Editing a nanobody against a Pediococcus monooxygenase

The surface this nanobody covers on its target, a monooxygenase from Pediococcus, takes in a strand, one face of a helix, neighbouring loops and the start of the chain. It mixes hydrophobic side chains with charged ones and exposed backbone.

The target sequence: MTRNLISSFGSKSILESIKKKNSDRKMIILSNTSENDSFQLVDFSDRENIFQSPNRYQVLFESGFSITGNLFRFDFFELSDDSLKAFDQKIQNWANSNADSYDLQNSFLLNPLDGKPSNRALLTIWNQESNRSTFEVRDLQNIIAPYTNQNYFRTIYQVVN

The starting nanobody: EVQLVESGGGLVQPGRSLTLSCAASGFTVSTATMGWYRQAPGKQRELVAAILGRKTYYADSVKGRFTISRDNAKNSIYLQMNSLRPEDTALYYCAARLPELLSDDYWGQGTQVTVSS

In silico complex, binder last:
């Protein structure tokens, strides 16, 4: 099961080349839905880094077992040390309560290793490409709202085949 | 103490069926992510089937042939394997991930399944 995630930004052509050269790895190319020509390759293999400029994440919690969804949502948080335990517990409770969701395929609570230990990222993987007004998305938004007051960032990606 | 004990492996002919069992102790299977993995000689271990709540997963190579199930009263999971093929030959492991931060993966000892004429 996944303990670490590693990713890299890059041009589509470069990331496709890396993926082809490493076909034995569990890797997904993602296209930013809000910015043209913005791509990320995520490596779920739990193996050593192969990227020149990696983004590294420790997996604190995973609530699923598949990465074959169509949409990947990243939420980034800068938290105070006092908020960490409560935040982590709220995310776990949300993820466990949504274990039976048809739309939410997987969720990863992450610690980005290139920042403060109090930083968090949340990666959620969804089966649907359109209309994100499901109960699970609204419930998540309500849960994270107290933590989005500063230096919060959200990015939604679509899978590139 | 968390323990997982597999049983039900053996030698079977192609096209036949086999049921694997995994008895769990030290935690409640209904609250955990439970899975069956397999490892053939010289290959990496791969996820075959998993269950979390009512949601199930199957690897493409076993879809329609294998079925994972859970019996909460016996605190156990099962893998029903139908239409077995020689490429299903492997050591099969029961695995659990508890719903906790930084939970270790728990593994059984494995049970051998050999499919050959």
């Amino acid at each position: 099961m996944t303990r670490n995630l590693i990713s890299s930004f890059g041009s589509k052509s470069i990331l496709e080349s890396i993926k082809k050269k490493n076909s034995d790895r569990k890797m997904i190319i993602l296209s930013n839905t809000s910015e043209n020509d913005s791509f990320q390759l995520v490596d779920f293999s739990d193996r050593e880094n192969i990227f020149q400029s990696p983004n590294r994440y420790q997996v604190l919690f995973e609530s699923g077992f598949s990465i074959t969804g169509n949409l990947f949502r990243f939420d980034f948080f800068e938290l105070s040390d006092d908020s960490l335990k409560a935040f982590d517990q709220k995310i776990q409770n949300w993820a466990n309560s949504n274990a039976d969701s048809y739309d939410l395929q997987n969720s990863f609570l992450l610690n980005p290793l290139d920042g403060k230990p109090s930083n968090r990222a949340l990666l959620t993987i969804w089966n649907q490409e359109s209309n994100r007004s499901t109960f699970e998305v609204r419930d998540l938004q309500n849960i994270i709202a107290p933590y989005t007051n500063q230096n919060y960032f959200r990015t939604i990606y679509q899978v590139v085949n | 103490e968390v323990q997982l004990v597999e049983s039900g492996g053996g030698l079977v002919q192609p096209g036949r069926s086999l049921t694997l069992s995994c008895a769990a102790s030290g935690f409640t299977v209904s609250t955990a992510t439970m899975g069956w993995y397999r490892q053939a000689p010289g290959k990496q271990r791969e996820l075959v089937a998993a269950i979390l709540g009512r949601k199930t997963y199957y690897a493409d190579s076993v879809k329609g042939r294998f079925t994972i199930s859970r019996d909460n009263a016996k605190n156990s999971i099962y893998l029903q394997m139908n239409s077995l093929r020689p490429e299903d030959t492997a050591l099969y492991y029961c695995a659990a991930r508890l719903p906790e931060l930084l939970s270790d993966d728990y593994w059984g000892q494995g049970t051998q399944v050999t499919v050959s004429s």

All structures and binding outcomes here are computed predictions, not measurements. Numbering runs sequentially along each chain, without an antibody scheme. Target residues are always labelled as such, and the rest are the nanobody's. Each candidate is built on and compared with the baseline, the best design so far.

Q: P99 in CDR3 only grazes target F61, Q92 and N96. Is the P99L candidate a tighter or a looser binder?

A: Tighter, the prediction says, and it becomes the baseline. L99 rests against target F61, S63 and N96, and its backbone hydrogen-bonds to the last. The L101 backbone also gains a bond to target Q92. Replacing proline probably frees the backbone while adding hydrophobic contact.

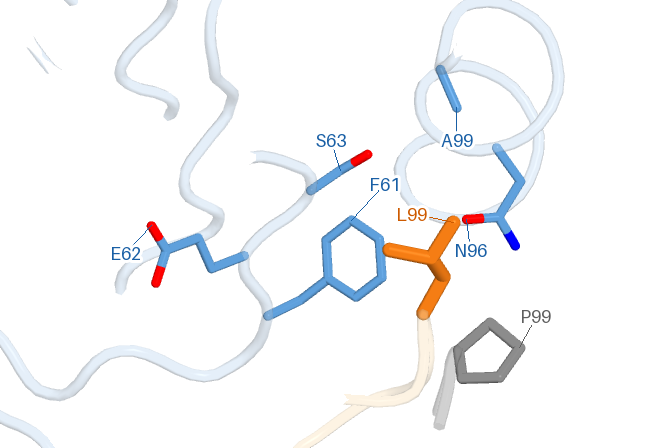
P99L near target F61, S63 and N96, with the old side chain gray, the new one orange and target residues blue. Each close-up shows one of several predicted models, with close polar atoms joined by dashes; a bond that most other predictions lack is treated as absent in the text.

Q: I51 in CDR2 hardly reaches target F65. Does I51W weaken binding?

A: Yes, predicted binding is far weaker, so I51 stays. No reliable pose emerges, leaving no contacts to explain the loss.

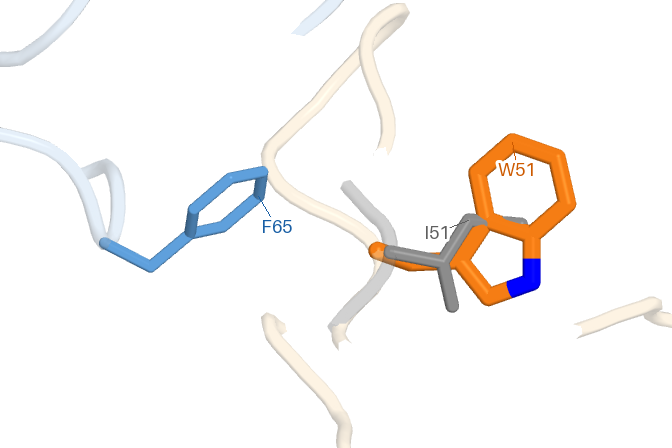
I51W laid onto the earlier design's pose, beside target F65.

Q: Y57 in CDR2 leans on target F65, while Y102's predecessor in CDR3, L102, lies against target L60 with a backbone-to-backbone hydrogen bond. Do Y57E and L102Y make the nanobody stick better?

A: Yes, modelled binding improves greatly, and both edits are kept. E57 still touches target F65 and hydrogen-bonds to target S66. Y102 preserves leucine's contacts and adds a hydrogen bond to target D88, a natural partner for a hydroxyl. The new bonds may help, but neither edit can be credited alone.

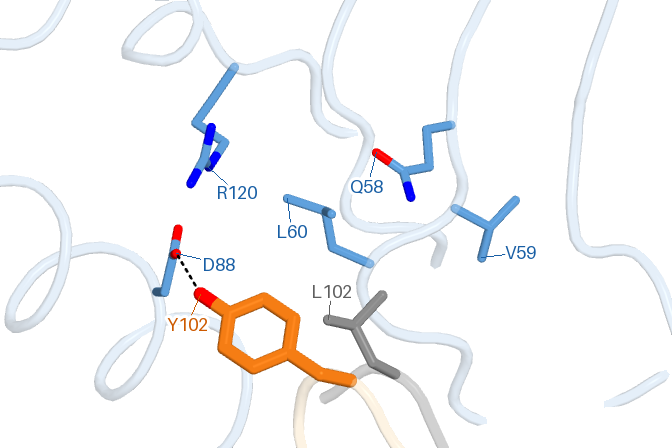
L102Y with target L60 and D88.

Q: K55 in CDR2 contacts target F65, D100 and S101 and hydrogen-bonds to the backbone of target A99, S101 and L104. Does the K55N candidate hold on more tightly?

A: Seemingly not; its predicted grip loosens sharply, and K55 stays. N55 keeps only the bond to target S101. Asparagine is probably too short to reach the other backbone carbonyls.

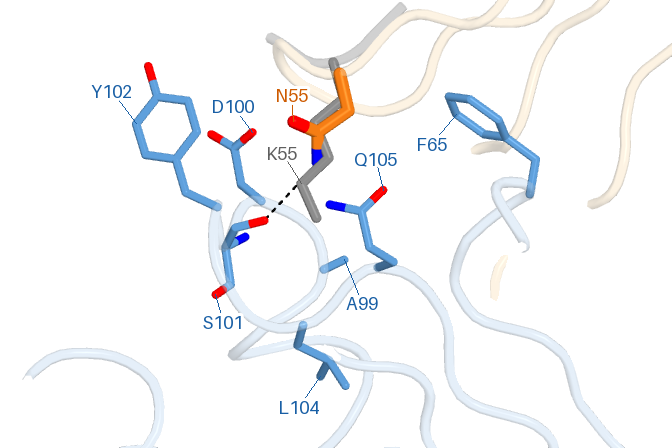
K55N among target F65, A99, S101 and L104.

Q: G53 in CDR2 just brushes target D100. Does G53Y favour binding or disfavour it?

A: It favours predicted binding and joins the baseline. Y53 settles against target A99 and D100, probably covering loop surface that glycine leaves open.

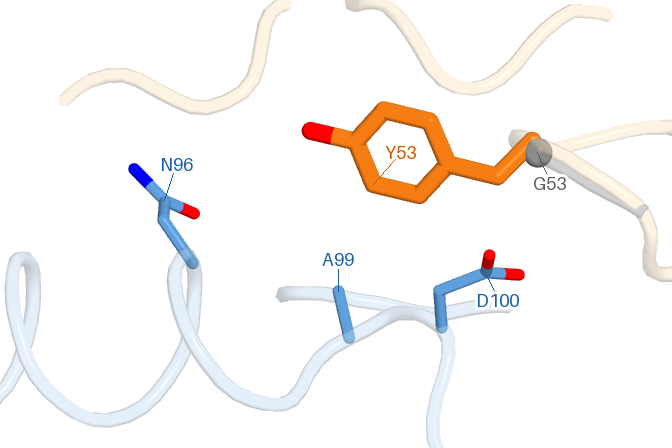
G53Y beside target N96, A99 and D100.

Q: Y53 covers target A99 and D100, while D105 in CDR3 touches target M1 and forms a salt bridge with target R3. Is binding tighter or looser with Y53W and D105Q?

A: Looser, as computed, so both are dropped. W53 keeps tyrosine's partners, but Q105 has no lasting contact. Y37 loses a bond to target M1, and R97 shifts from target M1 and T2 toward target E62 and G64. The lost salt bridge is a plausible cause, though the larger ring may contribute.

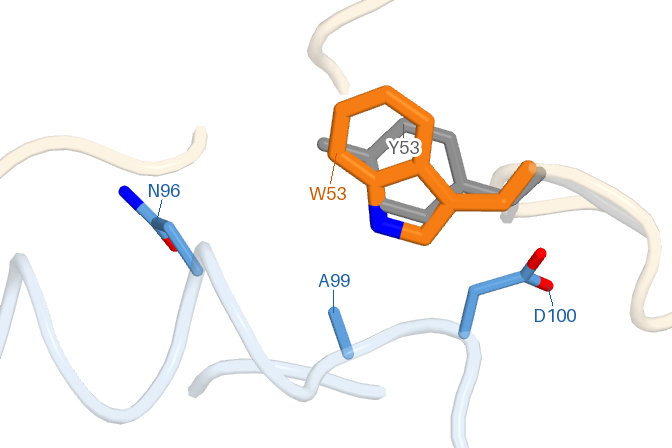
Y53W beside target N96, A99 and D100.

Q: T33 in CDR1 sits against target F65. Does T33V make a weaker binder?

A: Not weaker, just about equivalent in the prediction, and the baseline stands. V33 touches target G64 as well as F65, and D104 bonds to the backbone of target M1. R97 shifts as before, and Y37 again loses its bond. Gains and losses may cancel.

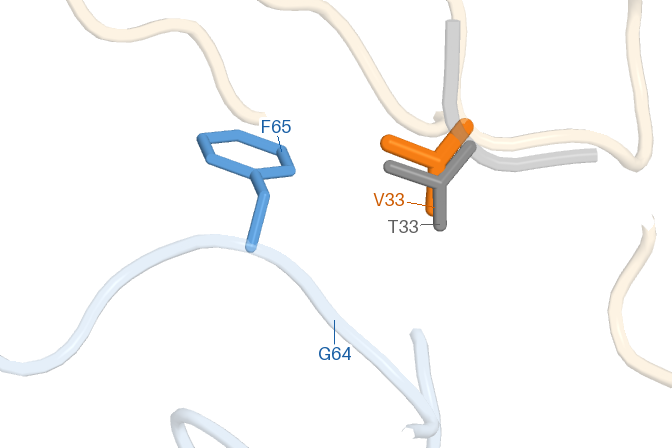
T33V with target G64 and F65.

Q: T33 and E57 both touch target F65, and E57 hydrogen-bonds to target S66. Does pairing T33V with E57G improve binding?

A: Yes, predicted binding improves, and both enter the baseline. V33, R97 and Y37 behave as with T33V alone, while G57 scarcely meets target F65. Since T33V alone is neutral, the gain points to E57G, at least alongside valine. The contacts do not explain why.

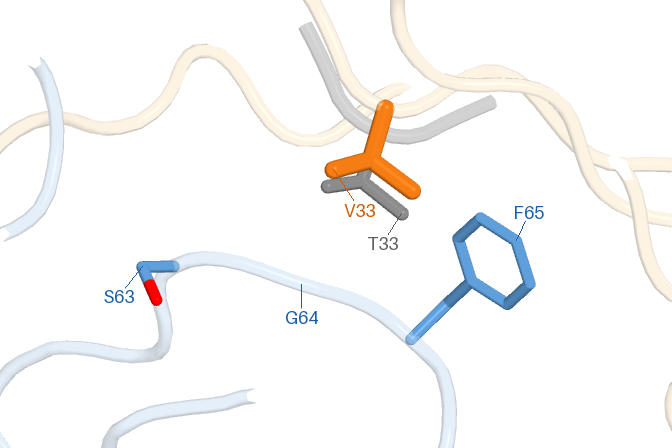
T33V with target S63, G64 and F65.

Q: In CDR3, R97 forms a salt bridge with target E62 and bonds to the backbone of target G64, though it sits near the like-charged target R3. E100 skims target L60, F61 and Q92. Do R97S and E100Y tighten the hold?

A: Seemingly not; the modelled hold loosens, and neither is kept. S97 touches only target M1, Y100 remains peripheral, and Y102 loses its packing against target D88. Losing arginine's polar bonds is the likelier cause, though the edits are not separated.

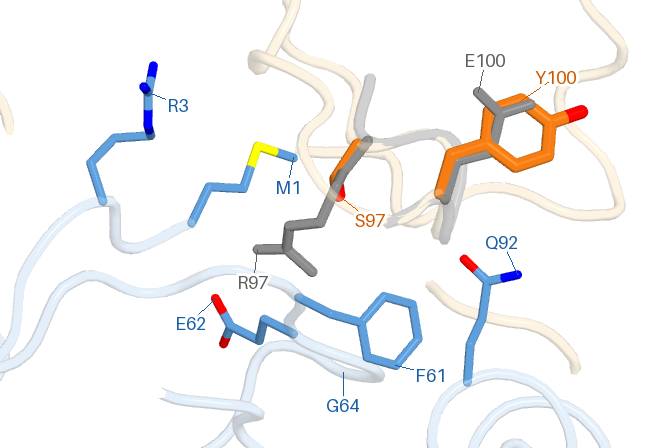
R97S and E100Y with target M1, R3, E62, G64 and Q92.

Q: K55 bonds to the backbone of target A99, S101 and L104, and D104 in CDR3 touches target M1. Do K55Y and D104M favour binding or disfavour it?

A: They strongly disfavour it in the prediction and are discarded. There is no dependable pose to inspect. Given K55N, losing lysine is a reasonable suspect, but D104M may also matter.

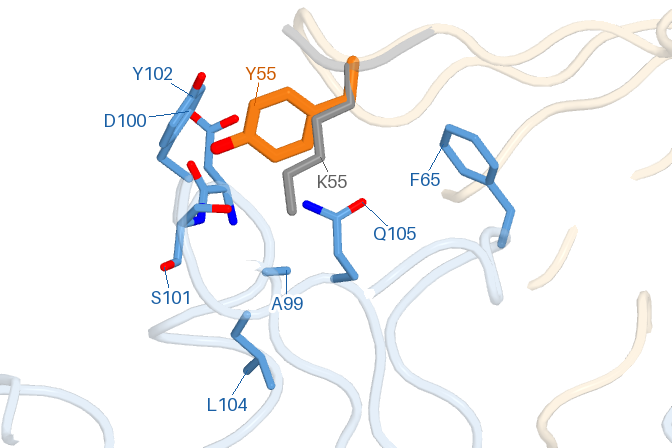
K55Y laid onto the earlier design's pose, near target F65, A99, S101 and L104.

Q: L101 in CDR3 nestles against target F61, D88 and Q92, and D104 meets target M1. Is the candidate with L101V and D104T tighter or looser?

A: Neither; predicted affinity roughly matches the baseline, which stays. V101 keeps leucine's contacts, T104 makes no steady ones, and L99 gains contact with target N96. A smaller hydrophobic residue apparently suffices at 101.

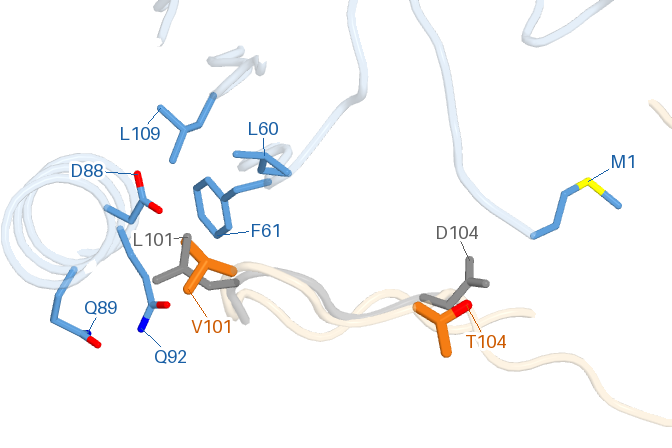
L101V and D104T with target M1, F61, D88 and Q92.

Q: Leucine at 101 touches target F61, D88 and Q92. Does L101R weaken binding?

A: Yes, computed binding is much weaker, and leucine stays. R101 hydrogen-bonds to target Q89 and holds on to target Q92, but leaves target F61 and D88. Y102 also loses packing against target D88. A new polar bond seems poor compensation for hydrophobic contact.

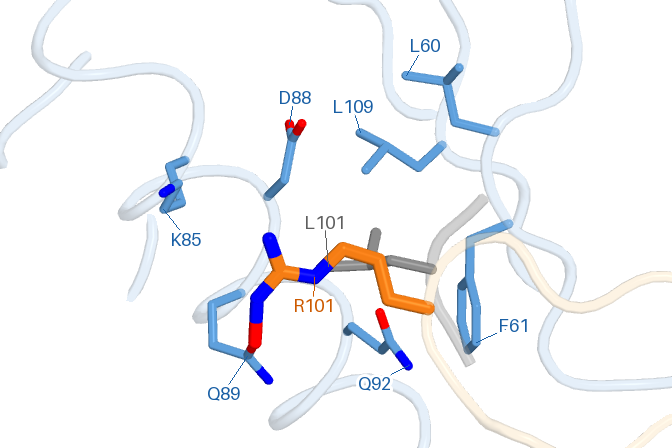
L101R among target F61, D88, Q89 and Q92.

Q: Y53 lies over target A99 and D100, and L101 against target F61, D88 and Q92. Do Y53F and L101D help the nanobody stick?

A: No, predicted binding is far worse, and both are rejected. F53 keeps tyrosine's contacts, but D101 has no stable partner. R54 and Y102 lose backbone bonds to target D100 and L60, respectively. Aspartate beside the acidic target D88 is the likely problem, although it is not tested alone.

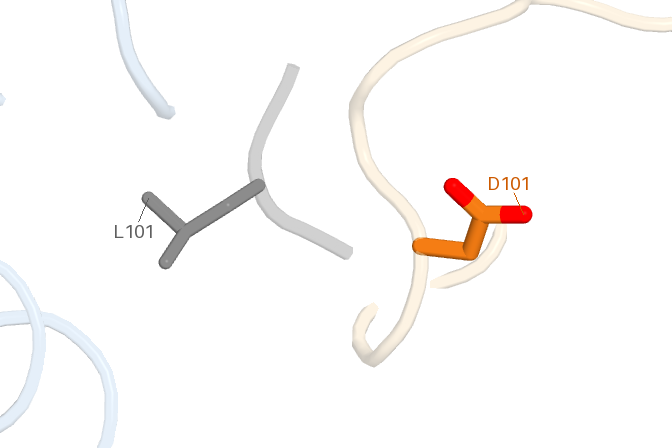
L101D, with the old binder laid onto the new pose.

Q: L99 touches target F61 and S63, and its backbone bonds to target N96. Does the L99W candidate grip more tightly?

A: Seemingly not; its modelled grip loosens, so L99 remains. W99 leaves target F61 and spreads along target Q92, A95, N96 and A99. Its backbone bonds to target Q92, while L101 loses that bond. The bulky ring probably displaces the loop.

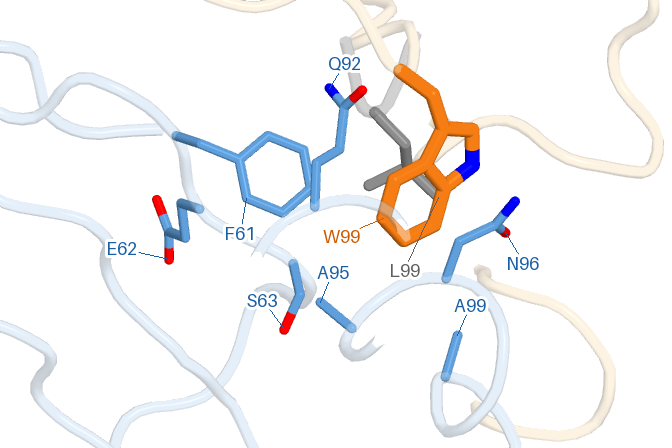
L99W with target F61, S63, Q92, A95 and N96.

Q: Y53 contacts target A99 and D100, while E100 only skirts target L60, F61 and Q92. Do Y53K and E100T favour binding or disfavour it?

A: Neither, the prediction suggests, and the baseline is unchanged. K53 still touches target D100, T100 stays marginal, and Y102 loses packing against target D88. Lysine may be a fair substitute for a ring beside an acidic residue.

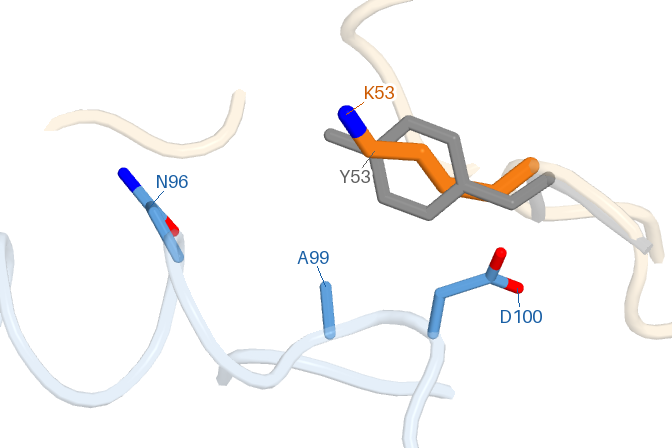
Y53K beside target N96, A99 and D100.

Q: V33 touches target G64 and F65, and A50 in CDR2 meets that same phenylalanine. Is binding tighter or looser with V33Q and A50F?

A: Far looser, as modelled, and neither is kept. Q33 bonds to the backbone of target E62 and G64. Q33, F50 and L47 all touch target F65, but L52 and K55 lose it, and K55 also loses its bond to target A99. The added bulk probably crowds out established contacts.

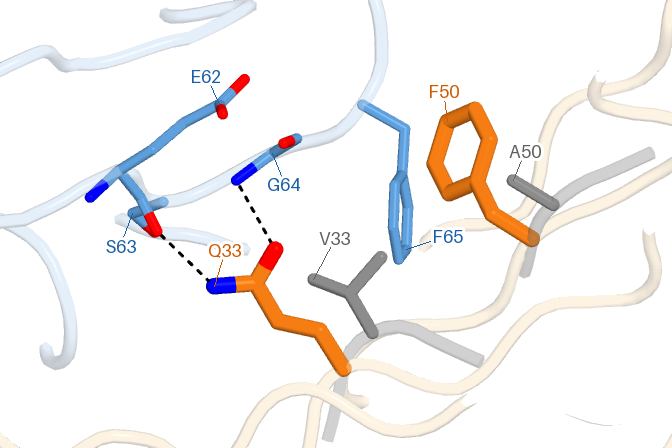
V33Q and A50F with target E62, S63, G64 and F65.

The best design carries T33V, G53Y, Y57G (by way of glutamate), P99L and L102Y. It is predicted to bind far better than the start, with a confidently modelled interface.

Its sequence: EVQLVESGGGLVQPGRSLTLSCAASGFTVSTAVMGWYRQAPGKQRELVAAILYRKTGYADSVKGRFTISRDNAKNSIYLQMNSLRPEDTALYYCAARLLELYSDDYWGQGTQVTVSS

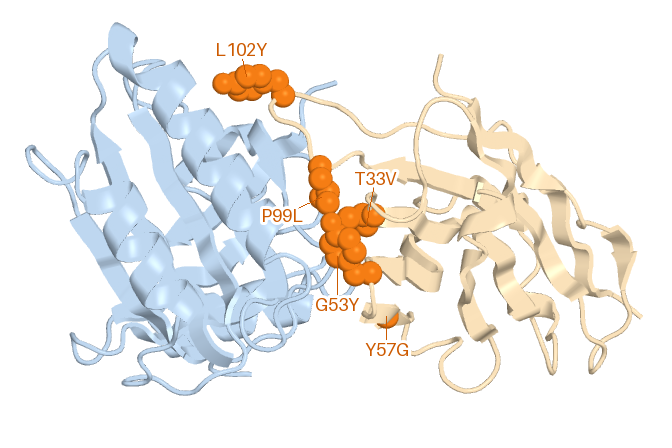
The final complex, with the target pale blue, the nanobody pale orange and side chains that differ from the start as orange spheres.

Around target F65, the predictions favour compact residues at 33 and 50, leucine at 52 and glycine over glutamate at 57. They favour lysine at 55 to reach the backbone of target A99, S101 and L104, and a side chain at 53 that meets target D100, which also forms a salt bridge with R54.

In CDR3, they favour arginine at 97 for target E62, leucine at 99 and a modest hydrophobic residue at 101 against target F61, and tyrosine at 102 for target L60 and D88. Positions 100 and 104 look more forgiving. The predictions argue against replacing K55, putting a charge at 101, placing tryptophan at 51 or 99, or enlarging 33 and 50 together.